User: What surface of the toxin HicA does this antibody Fv cover?

Target: MPKLRPEKPTEVIRKLRQLGFEGPFGGGRHPVMRRPQTGKKISVPMHKGQDLPIGTLRAILRAVGISIEEWAKL

Starting design: VH: QVQLVQSGAEVKKPGSSVKVSCKASGGDFRFYAIHWVRQAPGQGLEYLGYILSIAGDINYNEKFKGRVTITADKSTSTAYMELSSLRSEDTAVYYCARGSSPTENKDWEYWGQGTMVTVSS VL: DVVMTQSPLSLPVTLGQPASISCRSSQSLVDEYGFNDIYWFQQRPGQSPRRLIYKASERDSGVPDRFSGSGSGTDFTLKISRVEAEDVGVYYCMQREDYYVTFGQGTKLEIK

Here is the predicted structure of the unmutated complex.
């Protein structure tokens, strides 16, 4: 069973793009990514120079609807 | 080459159900939303809903909630739309549609050939 | 629910003349970055729909440049600069807001 770990913003964005999300859009701490196929929007909190913490990643995966196992394969 | 091949025409009695299939080729099936649309004879297009398998994301037009069920079998790259409690006004051509790329935002580019469902006594 | 209203519903046109089809939404469709979730489809007699335009103005590969899409907010337009015989068919606009998709009623383009 893979475990979630903090990930670099660039890697998180890359994986979200594989899942059909475009973006990020907007500035500040809470940019949004949008999946045109479904219209779904998710907040991707980012801080310059920092990995996304596990809690944030778990919230993202839940919003996307993807398992940790499938996320790890991206 | 992306290709969406649907099951053949069906004639159904009122009160029964129909299940239309849409086999998709090209790319990893799990990453593409499969949309379902219908068109009654001489009428416009009407959205039914979608399934996006990788995210377990299934949504229906509220008009059809309770009667429409959309599923998928990733092992055969096939999506299904089932409509229950059929009425004569459900007579229509049923289409599936998909994008050419999940990463380039090119949804709705490909359509199946259509499946005529006729509901009559 | 977002309602998409097309006009005209019937569009007889002389070969070689321009055609214009309007699509209006009951609420704004412009996202925070100016992109519109508007698609235009062509359905030739006896065929499945074919995507012509996505994001209000982006033409699909293989779609002749005489087709153009424009508009933002609530008002969107599909234009054909010079109608050809192969353009006969029904044209639909479609919007996406969140998971919700609705089509306009369709515009039947005919050569007169």
């Amino acid at each position: 069973m893979p475990k979630l770990r903090p990930e670099k913003p660039t890697e998180v964005i890359r994986k979200l793009r594989q899942l059909g999300f475009e973006g990020p859009f907007g500035g500040g701490r809470h940019p949004v990514m949008r999946r045109p196929q479904t219209g779904k929007k998710i907040s991707v909190p980012m801080h310059k120079g920092q990995d996304l913490p596990i809690g944030t990643l778990r919230a993202i995966l839940r919003a996307v609807g993807i398992s940790i196992e499938e996320w790890a394969k991206l | 080459q992306v290709q969406l091949v649907q099951s053949g025409a069906e004639v159904k009695k009122p009160g029964s159900s129909v299940k239309v299939s849409c086999k998709a080729s090209g790319g990893d099936f799990r990453f593409y939303a499969i949309h379902w649309v219908r068109q009654a004879p001489g009428q416009g297009l009407e959205y039914l809903g979608y399934i996006l398998s990788i995210a377990g994301d299934i949504n229906y037009n509220e008009k059809f909630k309770g009667r429409v069920t959309i599923t998928a079998d990733k092992s055969t790259s096939t999506a299904y739309m089932e409509l229950s409690s059929l009425r004569s006004e459900d007579t229509a051509v049923y289409y599936c549609a998909r994008g050419s790329s999940p990463t380039e935002n090119k949804d709705w580019e490909y359509w199946g050939q259509g499946t005529m469902v006729t509901v009559s006594s | 629910d977002v309602v998409m209203t097309q006009s005209p519903l019937s569009l007889p046109v002389t070969l070689g003349q321009p055609a214009s089809i309007s699509c209006r939404s009951s609420q704004s469709l412009v996202d925070e970055y100016g992109f519109n979730d508007i698609y235009w489809f062509q359905q030739r007699p006896g065929q499945s729909p074919r995507r012509l335009i996505y994001k209000a103005s982006e033409r699909d590969s293989g779609v002749p440049d005489r087709f153009s899409g424009s508009g933002s907010g609530t008002d969107f337009t599909l234009k054909i600069s010079r109608v050809e015989a192969e353009d006969v068919g029904v044209y639909y606009c479609m919007q996406r807001e969140d998971y919700y998709v609705t089509f306009g009623q369709g515009t039947k383009l005919e050569i007169k």

Advisor: It covers the target's P36–Q37–T38 loop, the flanking strands bearing R34, R35 and K40, helical residues Q18, L19 and E70, and loop residues including E22 and F25. All structures and binding effects here are computed predictions rather than measurements. Numbering runs sequentially along each chain, and each step mutates the baseline, the best design so far.

User: What do heavy-chain L52M, I54T and P102Q do with light-chain Y99A?

Advisor: Predicted binding is much weaker. Heavy-chain M52 keeps target R35 but loses T38, while the smaller, polar heavy-chain T54 gives up target L19 and E70. The other positions only graze HicA, so lost packing is a plausible cause.

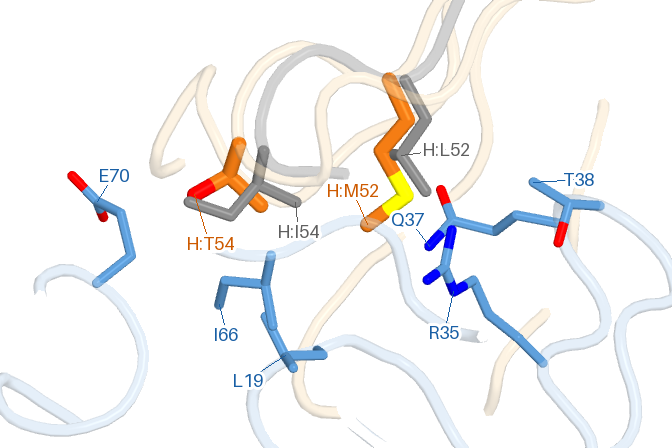
Heavy-chain L52M and I54T near target L19, R35, T38 and E70, with old side chains gray, new ones orange and target residues blue. Throughout, dashed lines are the polar contacts of just the one model drawn; a bond that most other predictions lack is treated as absent in the text.

User: How about heavy-chain N105K with light-chain Y33F?

Advisor: The pair is predicted to weaken binding. Heavy-chain 105 trades contact with target P36 for a salt bridge to E22. Light-chain 33, without its hydroxyl, keeps target F25 and exchanges G26 for V32. These contacts do not clearly explain the decline.

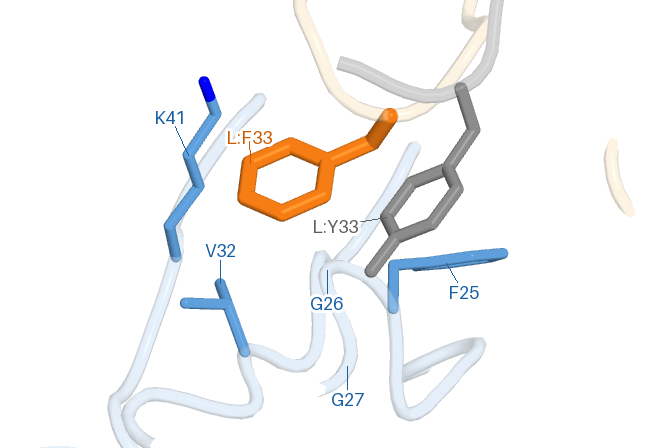
Light-chain Y33F beside target F25, G26 and V32.

User: And heavy-chain P102T with N105P?

Advisor: They are predicted to diminish binding sharply. In the baseline, heavy-chain P102 skims the target around Q18 and heavy-chain N105 rests against target P36; the mutant cannot be placed reliably. Proline restricts the backbone, so moving it may reshape CDR-H3.

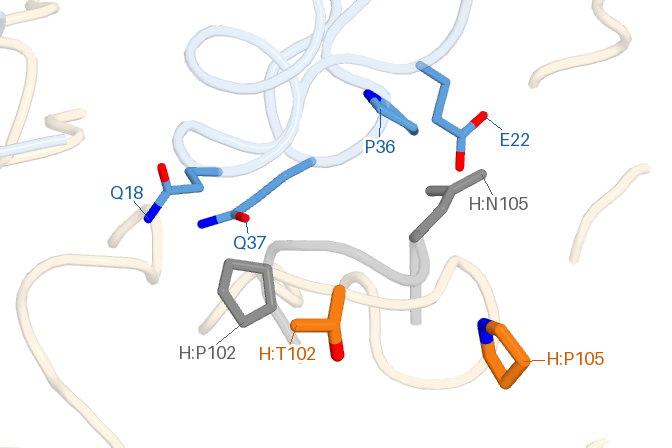
Heavy-chain P102T and N105P near target Q18, E22, P36 and Q37.

User: What about heavy-chain N105A and D107Y with light-chain D37R and R96S?

Advisor: This step is predicted to weaken binding greatly. Light-chain D37R replaces a salt bridge to target R34 with a likely repulsion between positive charges. Light-chain R96S loses hydrogen bonds to the backbone of target P36 and Q37. Heavy-chain Y107 picks up target P36 as heavy-chain A105 releases it, and light-chain E32 pairs with target R34, apparently without making up the loss.

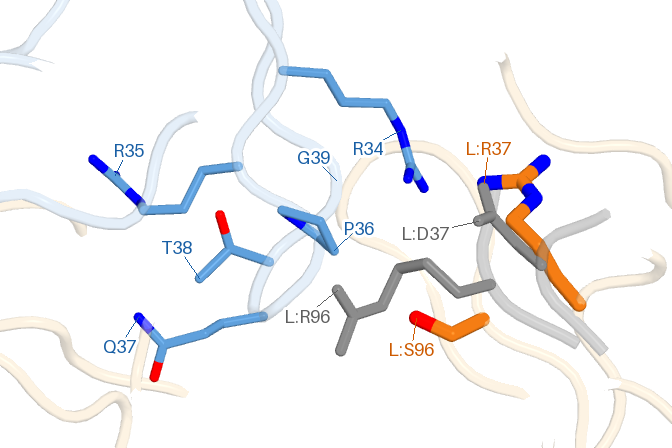
Light-chain R96S and D37R beside target R34, P36 and Q37.

User: What follows from heavy-chain I54M and light-chain R96K?

Advisor: Predicted binding is weaker. The lysine still bonds to the backbone of target P36, but loses Q37 and T38 and sits near positive R34. Charge alone may not replace arginine's broad hydrogen-bonding group. However, heavy-chain 54 also moves from target L19 and E70 to I66, and heavy-chain F31 loses target L19 and L74, so either mutation could be responsible.

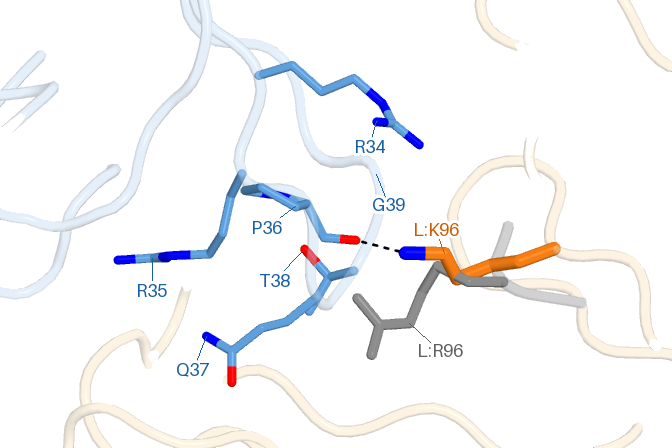
Light-chain R96K near target R34, P36, Q37 and T38.

User: And heavy-chain A33L with light-chain D31Q, R96Y and Y99S?

Advisor: Together they are predicted to diminish binding. Heavy-chain L33 and light-chain Y96 still touch target Q37, but the hydrogen bonds from both positions vanish. Light-chain 31 stays marginal, and light-chain S99 gains a bond to the backbone of target T38. Contact alone seems insufficient around target Q37.

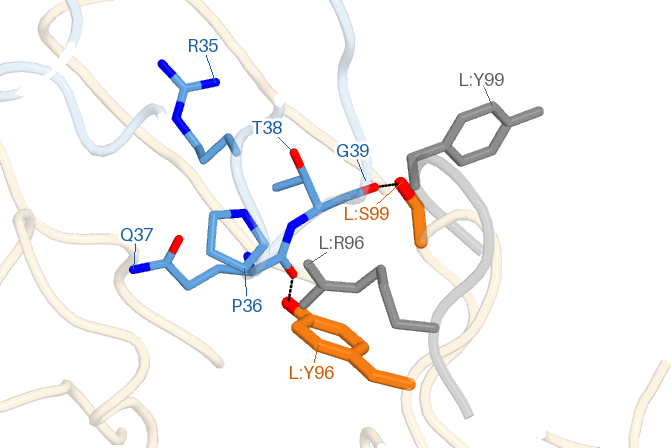
Light-chain R96Y and Y99S beside target P36, Q37 and T38.

User: What does heavy-chain T103S do with light-chain Y33F?

Advisor: Predicted binding is essentially unchanged, and the starting design remains the baseline. Heavy-chain S103 loses target Q18, while light-chain F33 keeps target F25 and G26 and adds V32. Both mutations may be tolerated, or their effects may cancel.

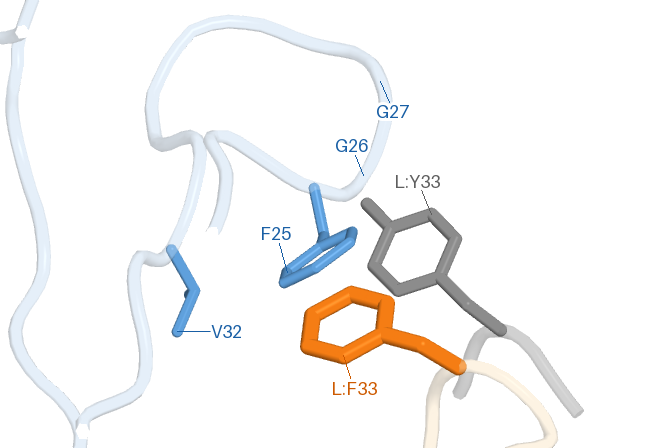
Light-chain Y33F with target F25, G26, G27 and V32.

User: How do heavy-chain A33I and Y50R fare?

Advisor: Predicted binding is far weaker. The original alanine hydrogen-bonds through its backbone to target Q37 and the tyrosine lies against target T38, but no dependable arrangement emerges for the mutant. Added bulk and charge may disrupt the fit around this loop.

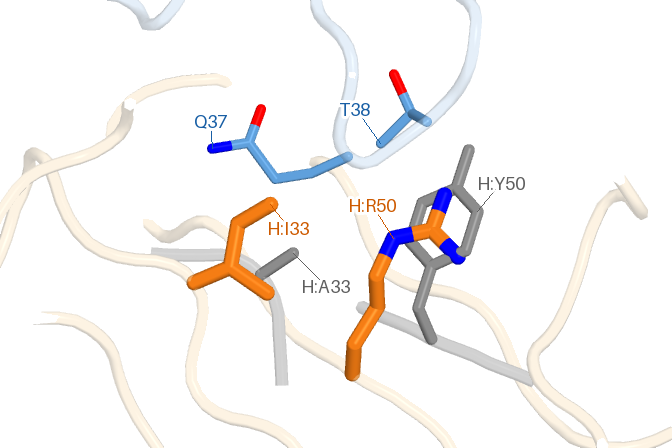
Heavy-chain A33I and Y50R beside target Q37 and T38.

User: What about heavy-chain G56N with light-chain E97K?

Advisor: This pair is predicted to strengthen binding, and both join the baseline. Heavy-chain N56, like the glycine, only brushes target G65. Light-chain 97, previously without a stable contact, now grazes target R34 and G39. Such faint contacts leave the gain unexplained.

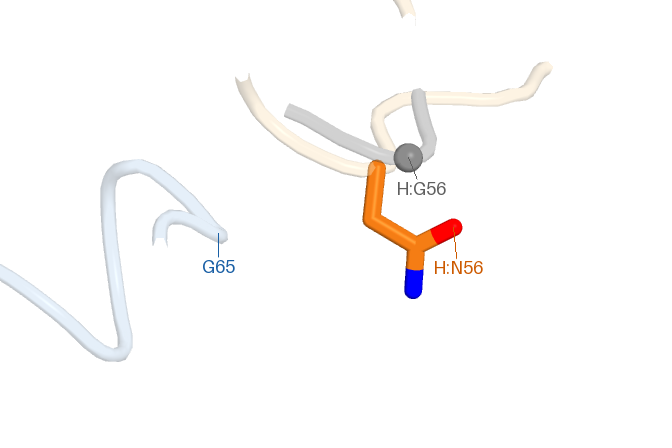
Heavy-chain G56N near target G65.

User: And heavy-chain Y50L and E104K with light-chain Y33A and F35Q?

Advisor: The combination is predicted to weaken binding. Heavy-chain K104 gains a salt bridge to target E22, and heavy-chain 50 switches from target T38 to Q37. But the light-chain rings that covered target F25 are gone, the antibody shifts, and heavy-chain F31 loses target Q18, Q37 and L74. Lost aromatic packing probably outweighs the new charge pair.

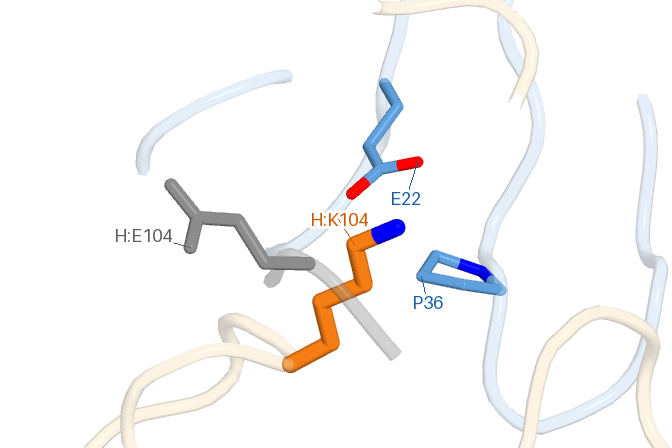
Heavy-chain E104K beside target E22 and P36.

User: What happens with heavy-chain S53P and S101L?

Advisor: They are predicted to boost binding and are carried forward. Neither serine has a lasting contact; the proline has none either, and the leucine skims target Q18, G20 and Q37. Heavy-chain A55 and N56 now settle against target G65, the latter with a hydrogen bond between backbones, though some contacts around target P36 disappear. Proline may favorably shape CDR-H2, but its effect is not isolated.

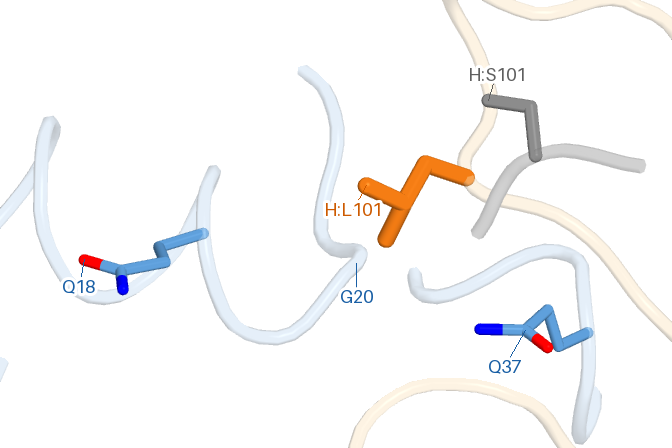
Heavy-chain S101L near target Q18, G20 and Q37.

User: How about heavy-chain F31T, Y50Q, I54R and P102W?

Advisor: These are predicted to diminish binding severely. All the replaced residues lie against HicA in the baseline, covering target L19, L74, T38 and P36 among others. The mutant has no trustworthy placement, so lost hydrophobic contact and crowding by tryptophan are only possibilities.

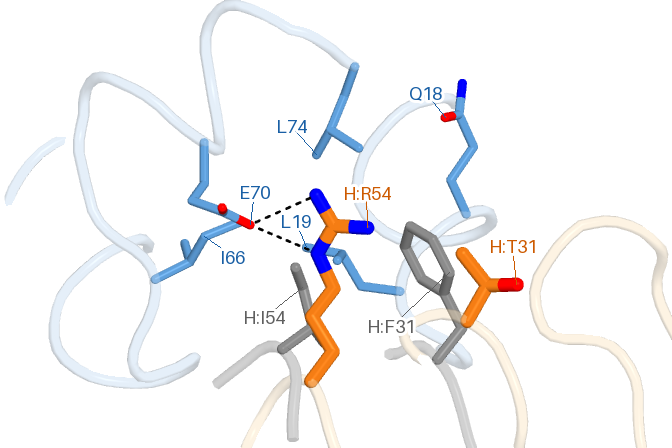
Heavy-chain I54R and F31T near target Q18, L19, E70 and L74.

User: And heavy-chain F31L with light-chain Y33P?

Advisor: Predicted binding is weaker. Heavy-chain L31 keeps its backbone hydrogen bond to target Q37 but loses the ring's contacts with target Q18, L19 and L74. Light-chain 33 loses target V32, and light-chain F35 leaves target F25. Broad aromatic faces seem to suit these patches better.

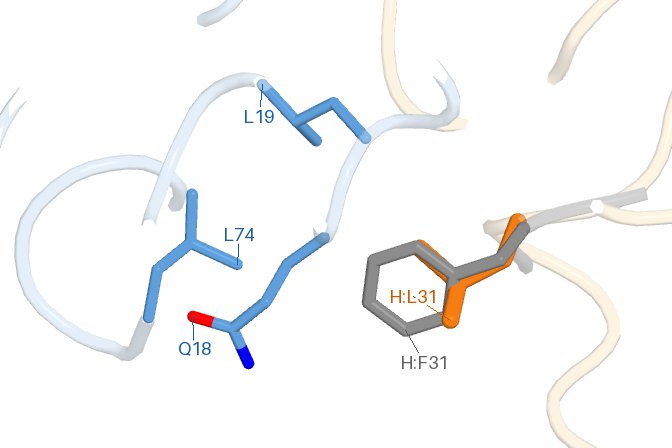
Heavy-chain F31L beside target Q18, L19 and L74.

User: What do heavy-chain H35Y and L101T do?

Advisor: They are predicted to weaken binding markedly. Tyrosine preserves histidine's hydrogen bond to the backbone of target Q37, while threonine loses leucine's faint contacts. Nearby, heavy-chain S100 loses its bond to target Q37, and heavy-chain P102 leaves target E22 and P36. Either mutation might displace CDR-H3.

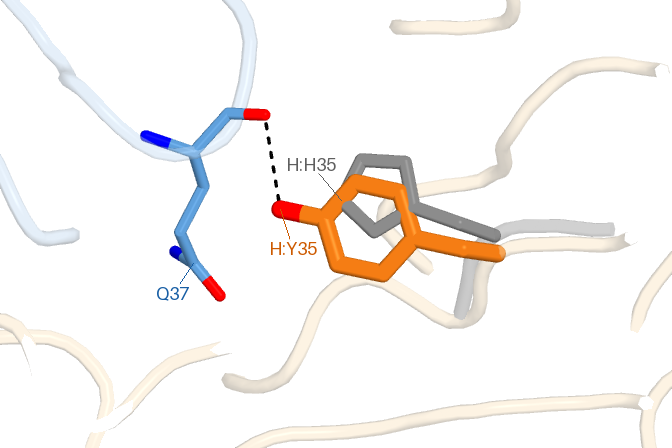
Heavy-chain H35Y beside target Q37.

User: What about heavy-chain A55L, D57E and W108R with light-chain Y99E?

Advisor: Predicted binding is stronger, and all four enter the baseline. Heavy-chain 55 moves from target G65 to the hydrophobic V64 and I66, a natural match for leucine. Heavy-chain E57 keeps the salt bridge to target R35 but releases T38. Light-chain 99, formerly marginal, now bonds backbone to backbone with target T38 and lies against K40, whose charge may suit glutamate. Heavy-chain 108 has no stable contact either way, and heavy-chain R30 loses its salt bridge to target E70. No single mutation can be credited.

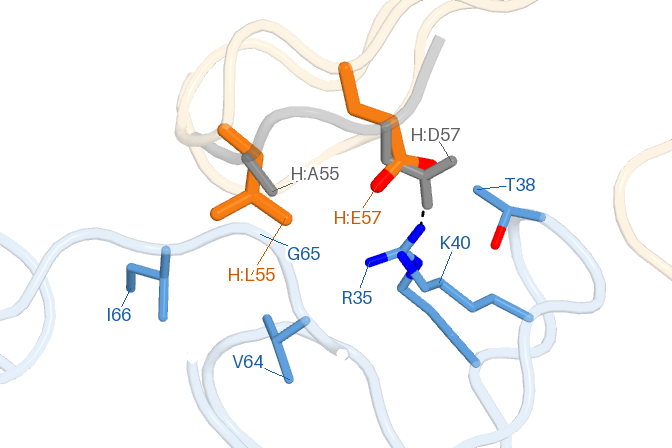
Heavy-chain D57E and A55L near target R35, T38, V64 and I66.

User: And heavy-chain E57D with L101I?

Advisor: This step is predicted to diminish binding, so the baseline stays. The shorter aspartate still pairs with target R35, and isoleucine sits more firmly against target G20 than leucine does. However, light-chain E99 loses its hydrogen bond and packing with target T38, which suggests an indirect cost.

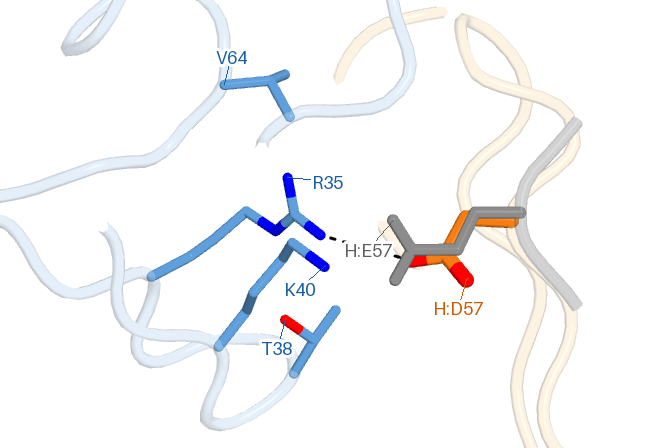
Heavy-chain E57D near target R35, T38 and K40.

User: Which design is best overall?

Advisor: It carries heavy-chain S53P, A55L, G56N, D57E, S101L and W108R with light-chain E97K and Y99E. Its predicted binding is much stronger than the starting design's, and its interface is modelled with confidence.

Final design: VH: QVQLVQSGAEVKKPGSSVKVSCKASGGDFRFYAIHWVRQAPGQGLEYLGYILPILNEINYNEKFKGRVTITADKSTSTAYMELSSLRSEDTAVYYCARGSLPTENKDREYWGQGTMVTVSS VL: DVVMTQSPLSLPVTLGQPASISCRSSQSLVDEYGFNDIYWFQQRPGQSPRRLIYKASERDSGVPDRFSGSGSGTDFTLKISRVEAEDVGVYYCMQRKDEYVTFGQGTKLEIK

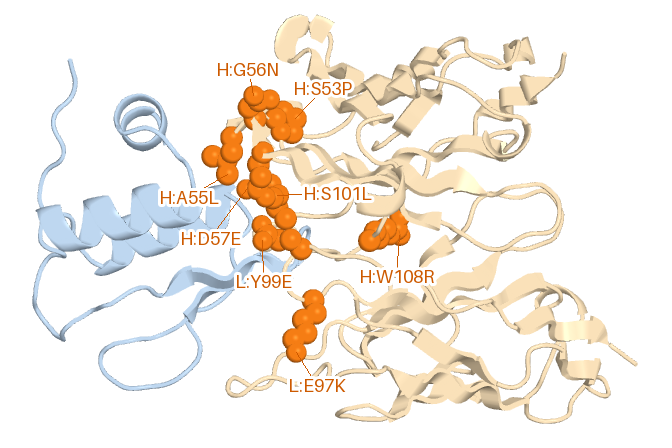
The final complex, with the target pale blue, the binder pale orange and side chains that differ from the start as orange spheres.

User: What does HicA want from a binder?

Advisor: The predictions favor hydrogen bonds around the target's P36–T38 loop, from heavy-chain H35, light-chain R96 and the backbones of heavy-chain F31, a small heavy-chain A33 and light-chain E99.

Around that center, they favor aromatic and hydrophobic cover: heavy-chain F31 and I54 over target L19, heavy-chain Y50 on target T38, heavy-chain L55 against target V64 and I66, and rings at light-chain 33 and 35 around target F25 and V32. Opposite charges complete the interface, with heavy-chain E57 and light-chain D37, D31 and K55 facing target R35, R34, K41 and E22 respectively.

Because the mutations come in groups, these preferences are inferences. The predictions argue against enlarging heavy-chain 33 or 35, replacing light-chain R96, removing those rings or making light-chain 37 positive, and a new salt bridge does not guarantee a predicted gain.